Antibody interface changes against NADH dehydrogenase 1 alpha subcomplex subunit 5

The target is NADH dehydrogenase [ubiquinone] 1 alpha subcomplex subunit 5, a small accessory subunit of mitochondrial complex I. The site is mostly helical, with adjoining loops, and mixes hydrophobic side chains with charged and polar ones. The binder is an antibody Fv.

Target sequence: MAGLLKKTTGLVGLAVCESPHKRLRILYTKILHVVQQMPKSAAYRKYTEQITNEKLSMVKVESDVKKLEDQLQGGQIEEVILQAENELSWQEK

Starting design: VH: QVQLVQSGAEVKKPGSSVKVSCKASGYSINNYYLNWVRQAPGQGLEWMGRVLLGYGKIDYAEKFKKRVTITADKSTSTAYMELSSLRSEDTAVYYCARTHGLHLNLDYWGQGTLVTVSS VL: EIVLTQSPDFQSVTPKEKVTITCSANSAVYWIYWYQQKPDQSPKLWVHGTNNLASGVPSRFSGSGSGTDFTLTINSLEAEDAATYYCHHNRRSSQTFGGGTKVEIK

The predicted pose of the binder on its target:
């Protein structure tokens, strides 16, 4: 198969993302903004801020989606996006 | 608050099957991986598999792939792990645990279910 | 796939002394997680992402390392720290635990 763009994630209800770097930058930035409004002494803020900054740095540096998936360790990039969306939804409660 | 509550202890004969349940509350079970981890007496932790219910994704550890079936019921927010063809070395405490979406650690654990396999 | 080797398997340590637990991976990993388990209890998340203490973990604990070599340290052992400690790695659909390090009060 010569095609480079995958047609499906293989998961029902999880569509292929055409611009995963852009989407992840947006999501991780929003997560950071939410946690930075918490007290600096809050444990959740400390470890979420650290891991999110590390992931954002990877997104900014690694242009290859497959390599980025490997670095982020969360599965297909669309699963990583879902993970970030879930965390943001959790925070906004 | 997030809670994972597991079914009670079981005593089984070799060659039979066991099905352990894990009921989740305090979060959407559909959107987080739920893992199964076991621990034989005096031994370490051993990952068996996981499920992402809302998307039908199930991953099995290669060691258990032929004998483990992981399922879930959305309506009751309950995941199940069934281990077939039981042997004495399957005697263990079986845990369910949730994967944190960002950190990928196992942030919440069930209380454990002791399964004893004896002749 | 990735094998995590913990050392030592067992440590008996005088109160107030330092405990050092190592976790070595057979190939580089980005994050290691640590869990504490006391007898007849479920494991508890103890350290996030190599070096961030989980909520409620005393500051006498610290995590460090990168690449293949990681360490959990208790700088002054207290009685309540007697437990078994496990390192853990989660990469894609495969996960691995170290063999555990049992820490006892001498």
């Amino acid at each position: 198969m010569a095609g480079l763009l995958k047609k499906t994630t293989g998961l029902v209800g999880l569509a292929v993302c055409e611009s995963p770097h852009k989407r992840l930058r947006i999501l991780y930035t929003k997560i950071l903004h939410v946690v930075q409004q918490m007290p600096k002494s809050a444990a959740y803020r400390k470890y979420t801020e650290q891991i999110t900054n590390e992931k954002l740095s990877m997104v900014k540096v690694e242009s290859d989606v497959k390599k980025l998936e490997d670095q982020l360790q969360g599965g297909q990039i669309e699963e990583v996006i879902l993970q970030a969306e879930n965390e943001l939804s959790w925070q906004e409660k | 608050q997030v809670q994972l509550v597991q079914s009670g202890a079981e005593v089984k004969k070799p060659g039979s099957s066991v099905k352990v349940s894990c009921k989740a509350s305090g979060y959407s079970i559909n959107n987080y991986y739920l893992n199964w981890v076991r621990q034989a007496p005096g031994q370490g932790l051993e990952w068996m598999g996981r499920v992402l219910l809302g998307y039908g994704k199930i991953d099995y550890a290669e060691k258990f792939k032929k004998r483990v079936t992981i399922t879930a019921d959305k309506s009751t927010s309950t995941a199940y792990m069934e281990l077939s063809s039981l042997r004495s070395e399957d005697t263990a405490v079986y845990y369910c645990a949730r994967t944190h979406g960002l950190h990928l650690n196992l942030d919440y654990w069930g209380q454990g279910t002791l399964v004893t396999v004896s002749s | 796939e990735i094998v995590l080797t913990q050392s030592p398997d067992f440590q008996s340590v005088t109160p107030k002394e330092k405990v050092t637990i190592t976790c070595s991976a057979n190939s580089a990993v980005y994050w290691i997680y640590w869990y504490q388990q006391k007898p007849d209890q479920s494991p508890k998340l103890w350290v996030h992402g190599t070096n961030n203490l989980a909520s409620g973990v005393p500051s006498r604990f610290s995590g460090s390392g990168s690449g293949t070599d990681f360490t959990l340290t208790i700088n002054s052992l207290e009685a309540e720290d007697a437990a078994t400690y496990y390192c853990h790695h989660n990469r894609r659909s495969s996960q691995t635990f170290g063999g555990g390090t049992k820490v006892e009060i001498k």

Numbering is sequential along each chain, and residues with no heavy-chain or light-chain label belong to the target. All structures and binding outcomes here come from computational prediction, not measurement. Each step modifies the reference, meaning the best design so far, and is compared with it.

Step 1 combines heavy-chain H103W with light-chain R92H, and the design ranks better. In CDR-H3, the histidine lies against Y47, T48 and I51. The broader tryptophan covers Y47, Q50 and I51 and hydrogen bonds to the Y47 backbone, plausibly a good match for this partly hydrophobic patch. In CDR-L3, the arginine's salt bridge to D70 gives way to a histidine that rests on G75 and hydrogen bonds to its backbone. Either change could be responsible, and both enter the reference.

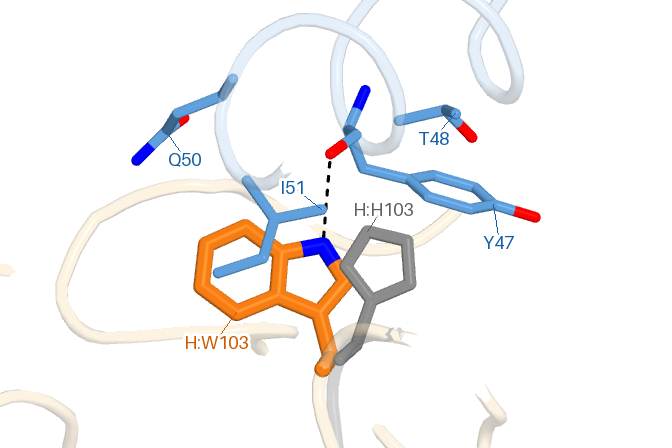
Heavy-chain H103W, with the old side chain in gray, the new one in orange, and target residues Y47, T48, Q50 and I51 in blue. Only one of the repeated predictions is pictured each time, with dashes for its possible hydrogen bonds; only those that persist from model to model count as bonds in the text.

Step 2 makes heavy-chain N31D and L102V, and predicted binding is greatly reduced. In CDR-H1, aspartate keeps the asparagine's contacts with N86 but brings negative charge toward a helix that carries E87. In CDR-H3, valine keeps the backbone hydrogen bond to K55 but falls short of I51, and neighboring heavy-chain W103 loses its bond to Y47. Charge and lost reach are both possible causes.

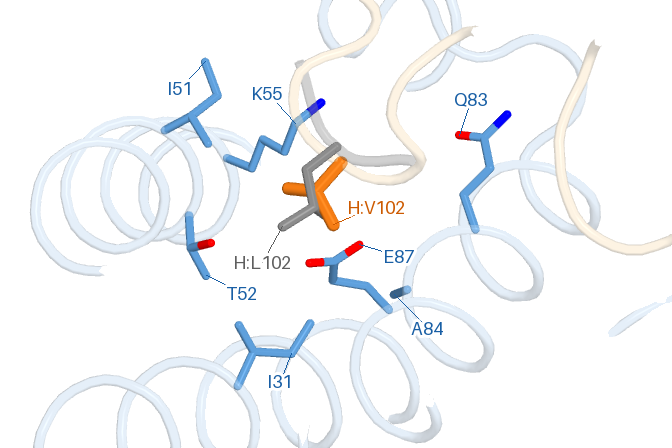
Heavy-chain L102V beside I51, K55 and E87.

With heavy-chain Y55R and light-chain H92R, step 3 ranks worse. The CDR-H2 tyrosine packs against G13, L14 and L82. Arginine touches L11 and L82 and hydrogen bonds to the backbone of V12 and G13, but leaves L14, and its charge may suit these leucines poorly. The light-chain reversion trades the G75 contacts for the D70 salt bridge. The new polar contacts do not rescue the pair.

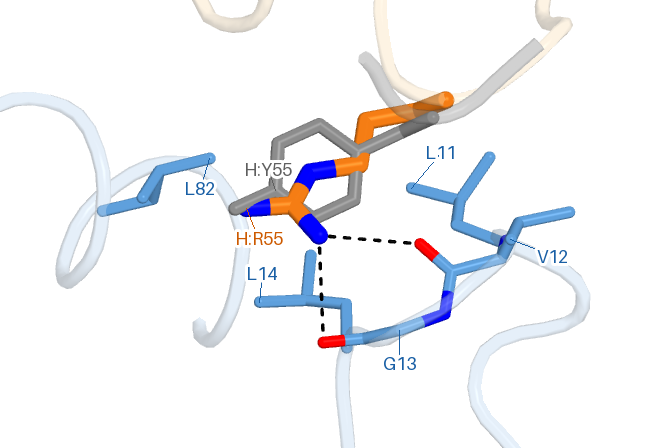
Heavy-chain Y55R with the L11 to L14 loop and L82.

Step 4 brings in heavy-chain Y32H and L52F with light-chain W31F, and is predicted to impair binding. Heavy-chain position 32 loses its faint contact with N86 and W90, while the phenylalanine at heavy-chain 52 reaches L82. In CDR-L1, the tryptophan contacts I51 and M58 and donates a hydrogen bond to E54. Phenylalanine has no donor and keeps only I51, a likely cost, though the changes are not separated.

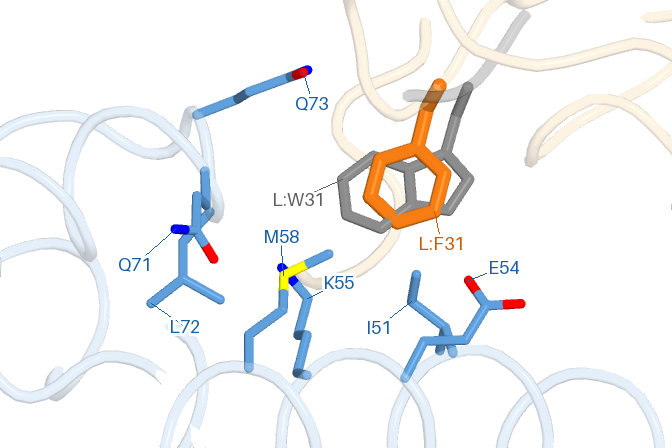
Light-chain W31F near I51, E54 and M58.

Heavy-chain G101P, light-chain L53P and light-chain S55E make up step 5, which is predicted to stabilize the complex. The CDR-H3 glycine hardly reaches Q83, whereas proline sits against Q83, N86 and E87 and may also stiffen the loop. In CDR-L2, the new proline grazes Y47 and the glutamate firms up a marginal contact with A43. The credit cannot be divided, and all three are carried forward.

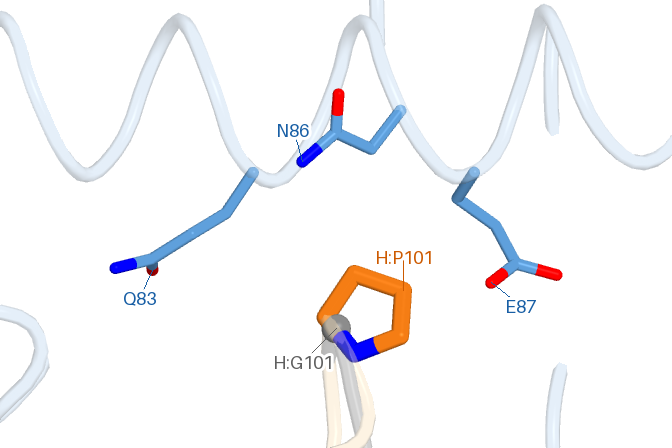
Heavy-chain G101P next to Q83, N86 and E87.

Step 6 tries heavy-chain L102H and L104P with light-chain N52S, and ranks far worse. In the reference, heavy-chain L102 contacts I51, K55 and E87, heavy-chain L104 skims the region around Q73, and light-chain N52 lies on Y47 and hydrogen bonds to Q50. The variant cannot be placed on the target with confidence, so its contacts are unknown. A second proline might distort CDR-H3, but that is conjecture.

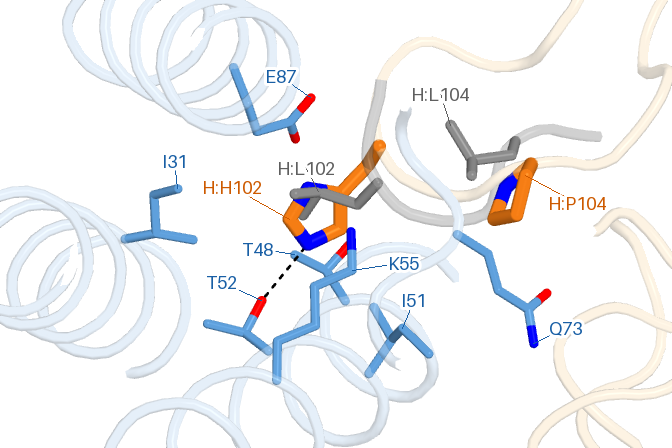
Heavy-chain L102H and L104P, shown with I51, K55, Q73 and E87.

Step 7 is heavy-chain N31G alone, and predicted binding is improved. Removing the side chain gives up packing on L82, but the backbone hydrogen bond to N86 survives. No new contact explains the gain. Perhaps glycine lets CDR-H1 settle more comfortably against the helix, with the backbone doing the useful work. This design becomes the reference.

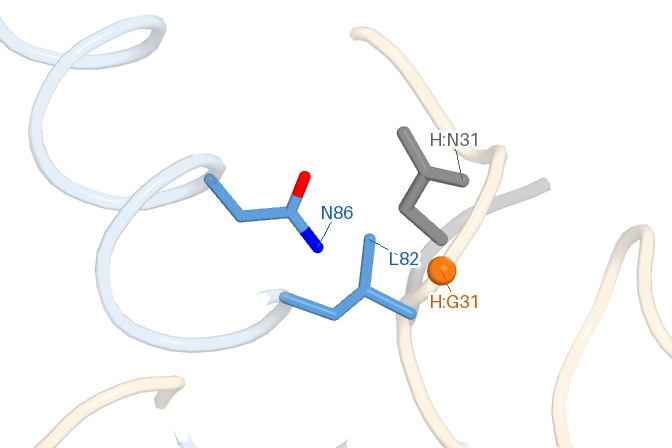
Heavy-chain N31G alongside L82 and N86.

In step 8, heavy-chain Y33D, H100Y and L102P give a design that is far inferior by the score. Aspartate at 33 loses the tyrosine's hydrogen bond to E79 and could repel that carboxylate. Proline at 102 retains the K55 backbone bond but no longer packs on I51 or K55. Tyrosine at 100 reaches Y44, Y47 and T48, where histidine made only glancing contact, yet the combination still loses.

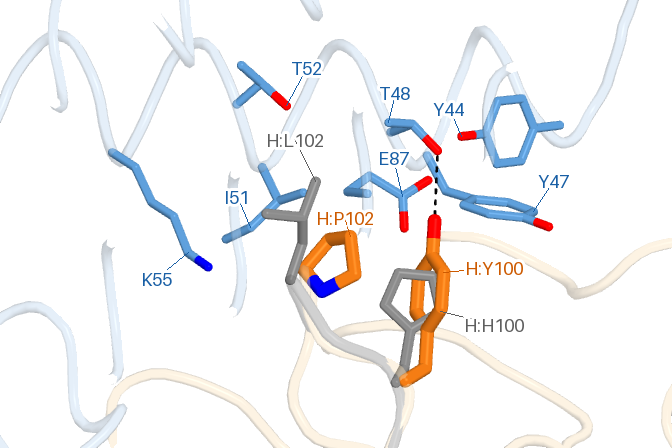
Heavy-chain L102P and H100Y among Y44, Y47, T48, I51, K55 and E87.

Step 9 pairs heavy-chain L102Q with light-chain H48F and is predicted to destabilize the complex. Glutamine keeps I51 and adds hydrogen bonds to T52 and E87, but stops packing on K55. The framework phenylalanine contacts Y47 as histidine did. Meanwhile, heavy-chain W103 and light-chain W31 lose their hydrogen bonds. Every replacement of heavy-chain L102 so far appears in a losing design, suggesting that leucine's shape and nonpolar character suit this spot, though none is tested alone.

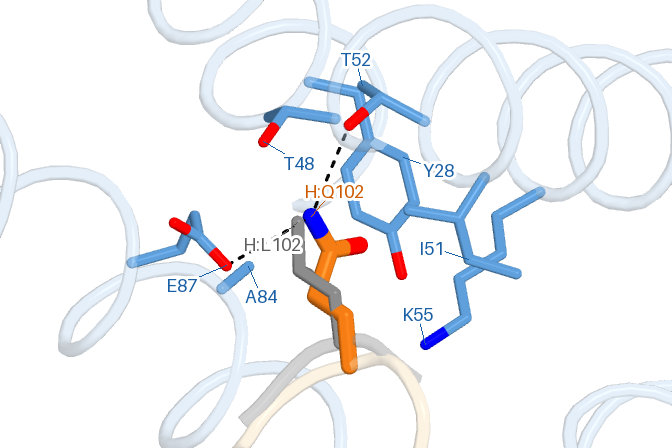
Heavy-chain L102Q surrounded by I51, T52, K55 and E87.

Light-chain W31I, by itself in step 10, ranks worse. Tryptophan packs on I51 and E54 and hydrogen bonds to the latter, while isoleucine only brushes Y47 and I51. CDR-H3 also loses its bonds to K55 and the Y47 backbone. Together with the earlier phenylalanine, this suggests that hydrophobicity is not enough here, and that the indole's size and NH matter.

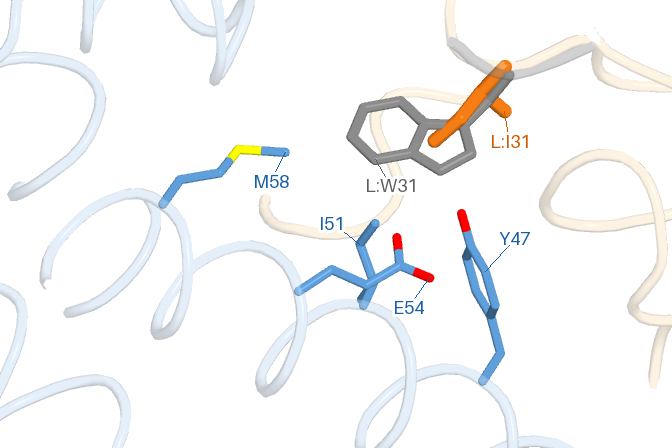
Light-chain W31I facing Y47, I51, E54 and M58.

Step 11 makes heavy-chain Y55W, and predicted binding is reduced. Tryptophan retains the tyrosine's contacts with G13, L14 and L82, adds L11, and hydrogen bonds to the V12 backbone. These local contacts do not explain the drop, although light-chain W31 stops packing on E54. Like arginine, the longer side chain may fit this loop only at some cost elsewhere.

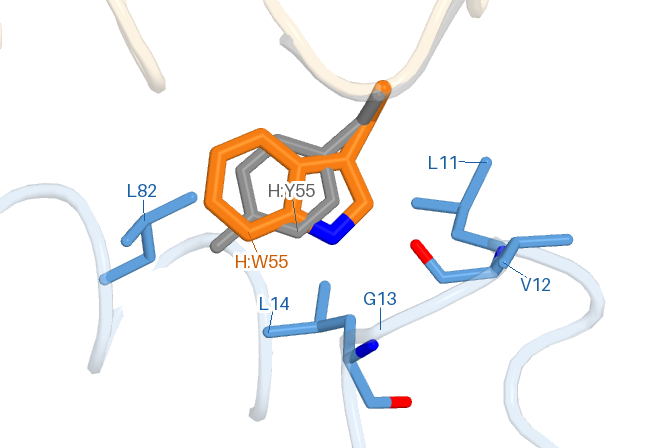
Heavy-chain Y55W with L11, V12, G13, L14 and L82.

For step 12, the change is light-chain H48M, and predicted binding is essentially unchanged. Methionine rests on Y47 just as histidine does, so this framework contact apparently needs no ring. The reference keeps histidine.

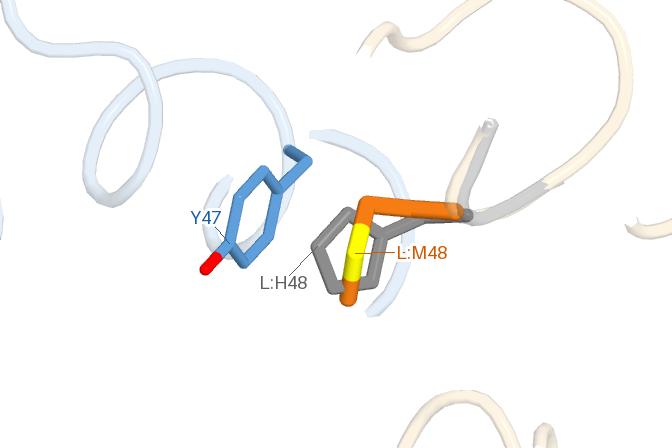
Light-chain H48M beside Y47.

Step 13, heavy-chain G26Y, ranks about the same. Neither residue at this CDR-H1 position holds a lasting contact with the target. Heavy-chain Y32 gains a bond to the N86 backbone and heavy-chain Y108 reaches W90, with no net benefit, so the change is not kept.

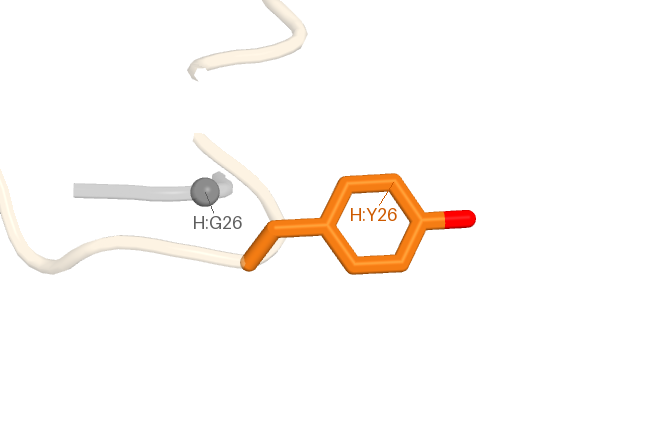
Heavy-chain G26Y, with no target residue near enough to be drawn.

Step 14 combines heavy-chain Y33L, K57H and H100Q, and the result is inferior by the score. Leucine cannot make the tyrosine's hydrogen bond to E79, and histidine at 57 keeps L11 but loses the lysine's contact with E79. Glutamine at 100 gains a hydrogen bond to E87. Taking both partners away from an acidic residue is a plausible cause, consistent with the loss in the design carrying Y33D.

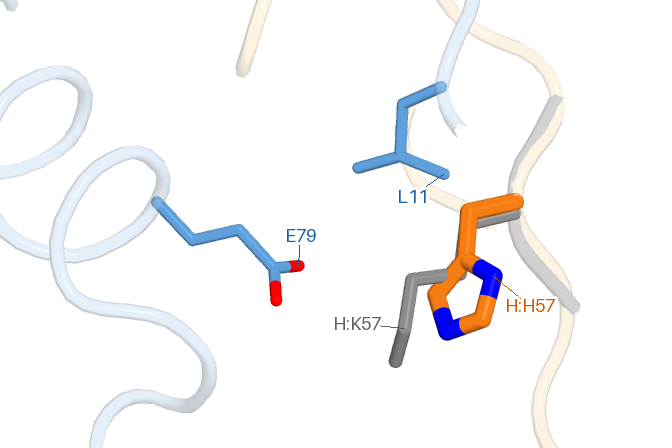
Heavy-chain K57H near L11 and E79.

Heavy-chain G31E and Y32F, in step 15, are predicted to impair binding severely. Glutamate keeps the backbone bond to N86 and adds packing there, but phenylalanine largely loses the tyrosine's contact with N86. Heavy-chain Y27 also leaves W90, and heavy-chain L102 stops packing on K55. Both acidic residues tried at position 31 accompany large losses, hinting that negative charge is unwelcome, though each comes with another change.

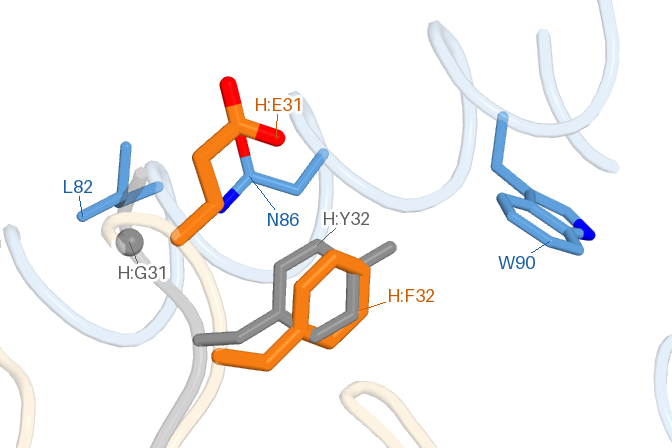
Heavy-chain G31E and Y32F with L82, N86 and W90.

Step 16 makes light-chain N90R and ranks level with the reference. The CDR-L3 asparagine scarcely contacts Q73, whereas arginine hydrogen bonds to its backbone. Light-chain Y30 also takes over the E54 hydrogen bond from light-chain W31, and heavy-chain K57 leaves E79. Gains and losses may simply cancel, and the reference stands.

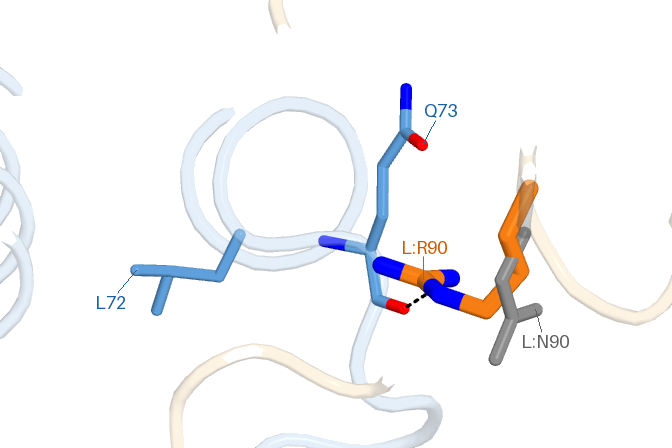
Light-chain N90R next to L72 and Q73.

The best design overall comes from step 7. It carries heavy-chain N31G, G101P and H103W with light-chain L53P, S55E and R92H, ranks far better than the start, and has a confidently predicted interface.

Final design: VH: QVQLVQSGAEVKKPGSSVKVSCKASGYSINGYYLNWVRQAPGQGLEWMGRVLLGYGKIDYAEKFKKRVTITADKSTSTAYMELSSLRSEDTAVYYCARTHPLWLNLDYWGQGTLVTVSS VL: EIVLTQSPDFQSVTPKEKVTITCSANSAVYWIYWYQQKPDQSPKLWVHGTNNPAEGVPSRFSGSGSGTDFTLTINSLEAEDAATYYCHHNRHSSQTFGGGTKVEIK

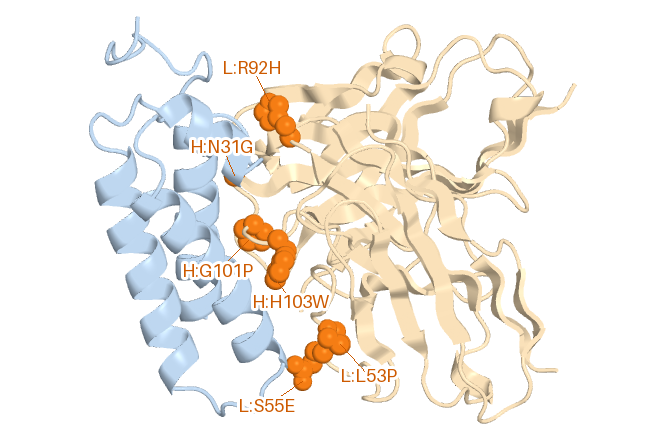
The whole final complex, with the target in pale blue, the binder in pale orange and the side chains that differ from the start as orange spheres.

For this target, the predictions favor large aromatics on the helix running from Y47 to K55. Heavy-chain W103 and light-chain W31 both pack on I51 while hydrogen bonding to the Y47 backbone and E54, respectively. Heavy-chain L102 bridges to E87, with heavy-chain P101 against Q83 and E87, and the small amides of light-chain N51 and N52 serve Q50.

Around that core, they favor tyrosine at heavy-chain 55 for L14 and L82, tyrosine at heavy-chain 33 and lysine at heavy-chain 57 for E79, glycine at heavy-chain 31 for N86, and histidine at light-chain 92 for G75. Only heavy-chain G31, heavy-chain Y55 and light-chain W31 are supported by single changes, so the other preferences are less certain. Heavy-chain 26 and light-chain 48 and 90 tolerate a substitution without gain.

The predictions argue against shrinking light-chain W31, enlarging heavy-chain Y55 and, more tentatively, replacing heavy-chain L102 or putting acids at heavy-chain 31 or 33. Extra contacts alone are a poor guide, since several designs add hydrogen bonds and still rank worse.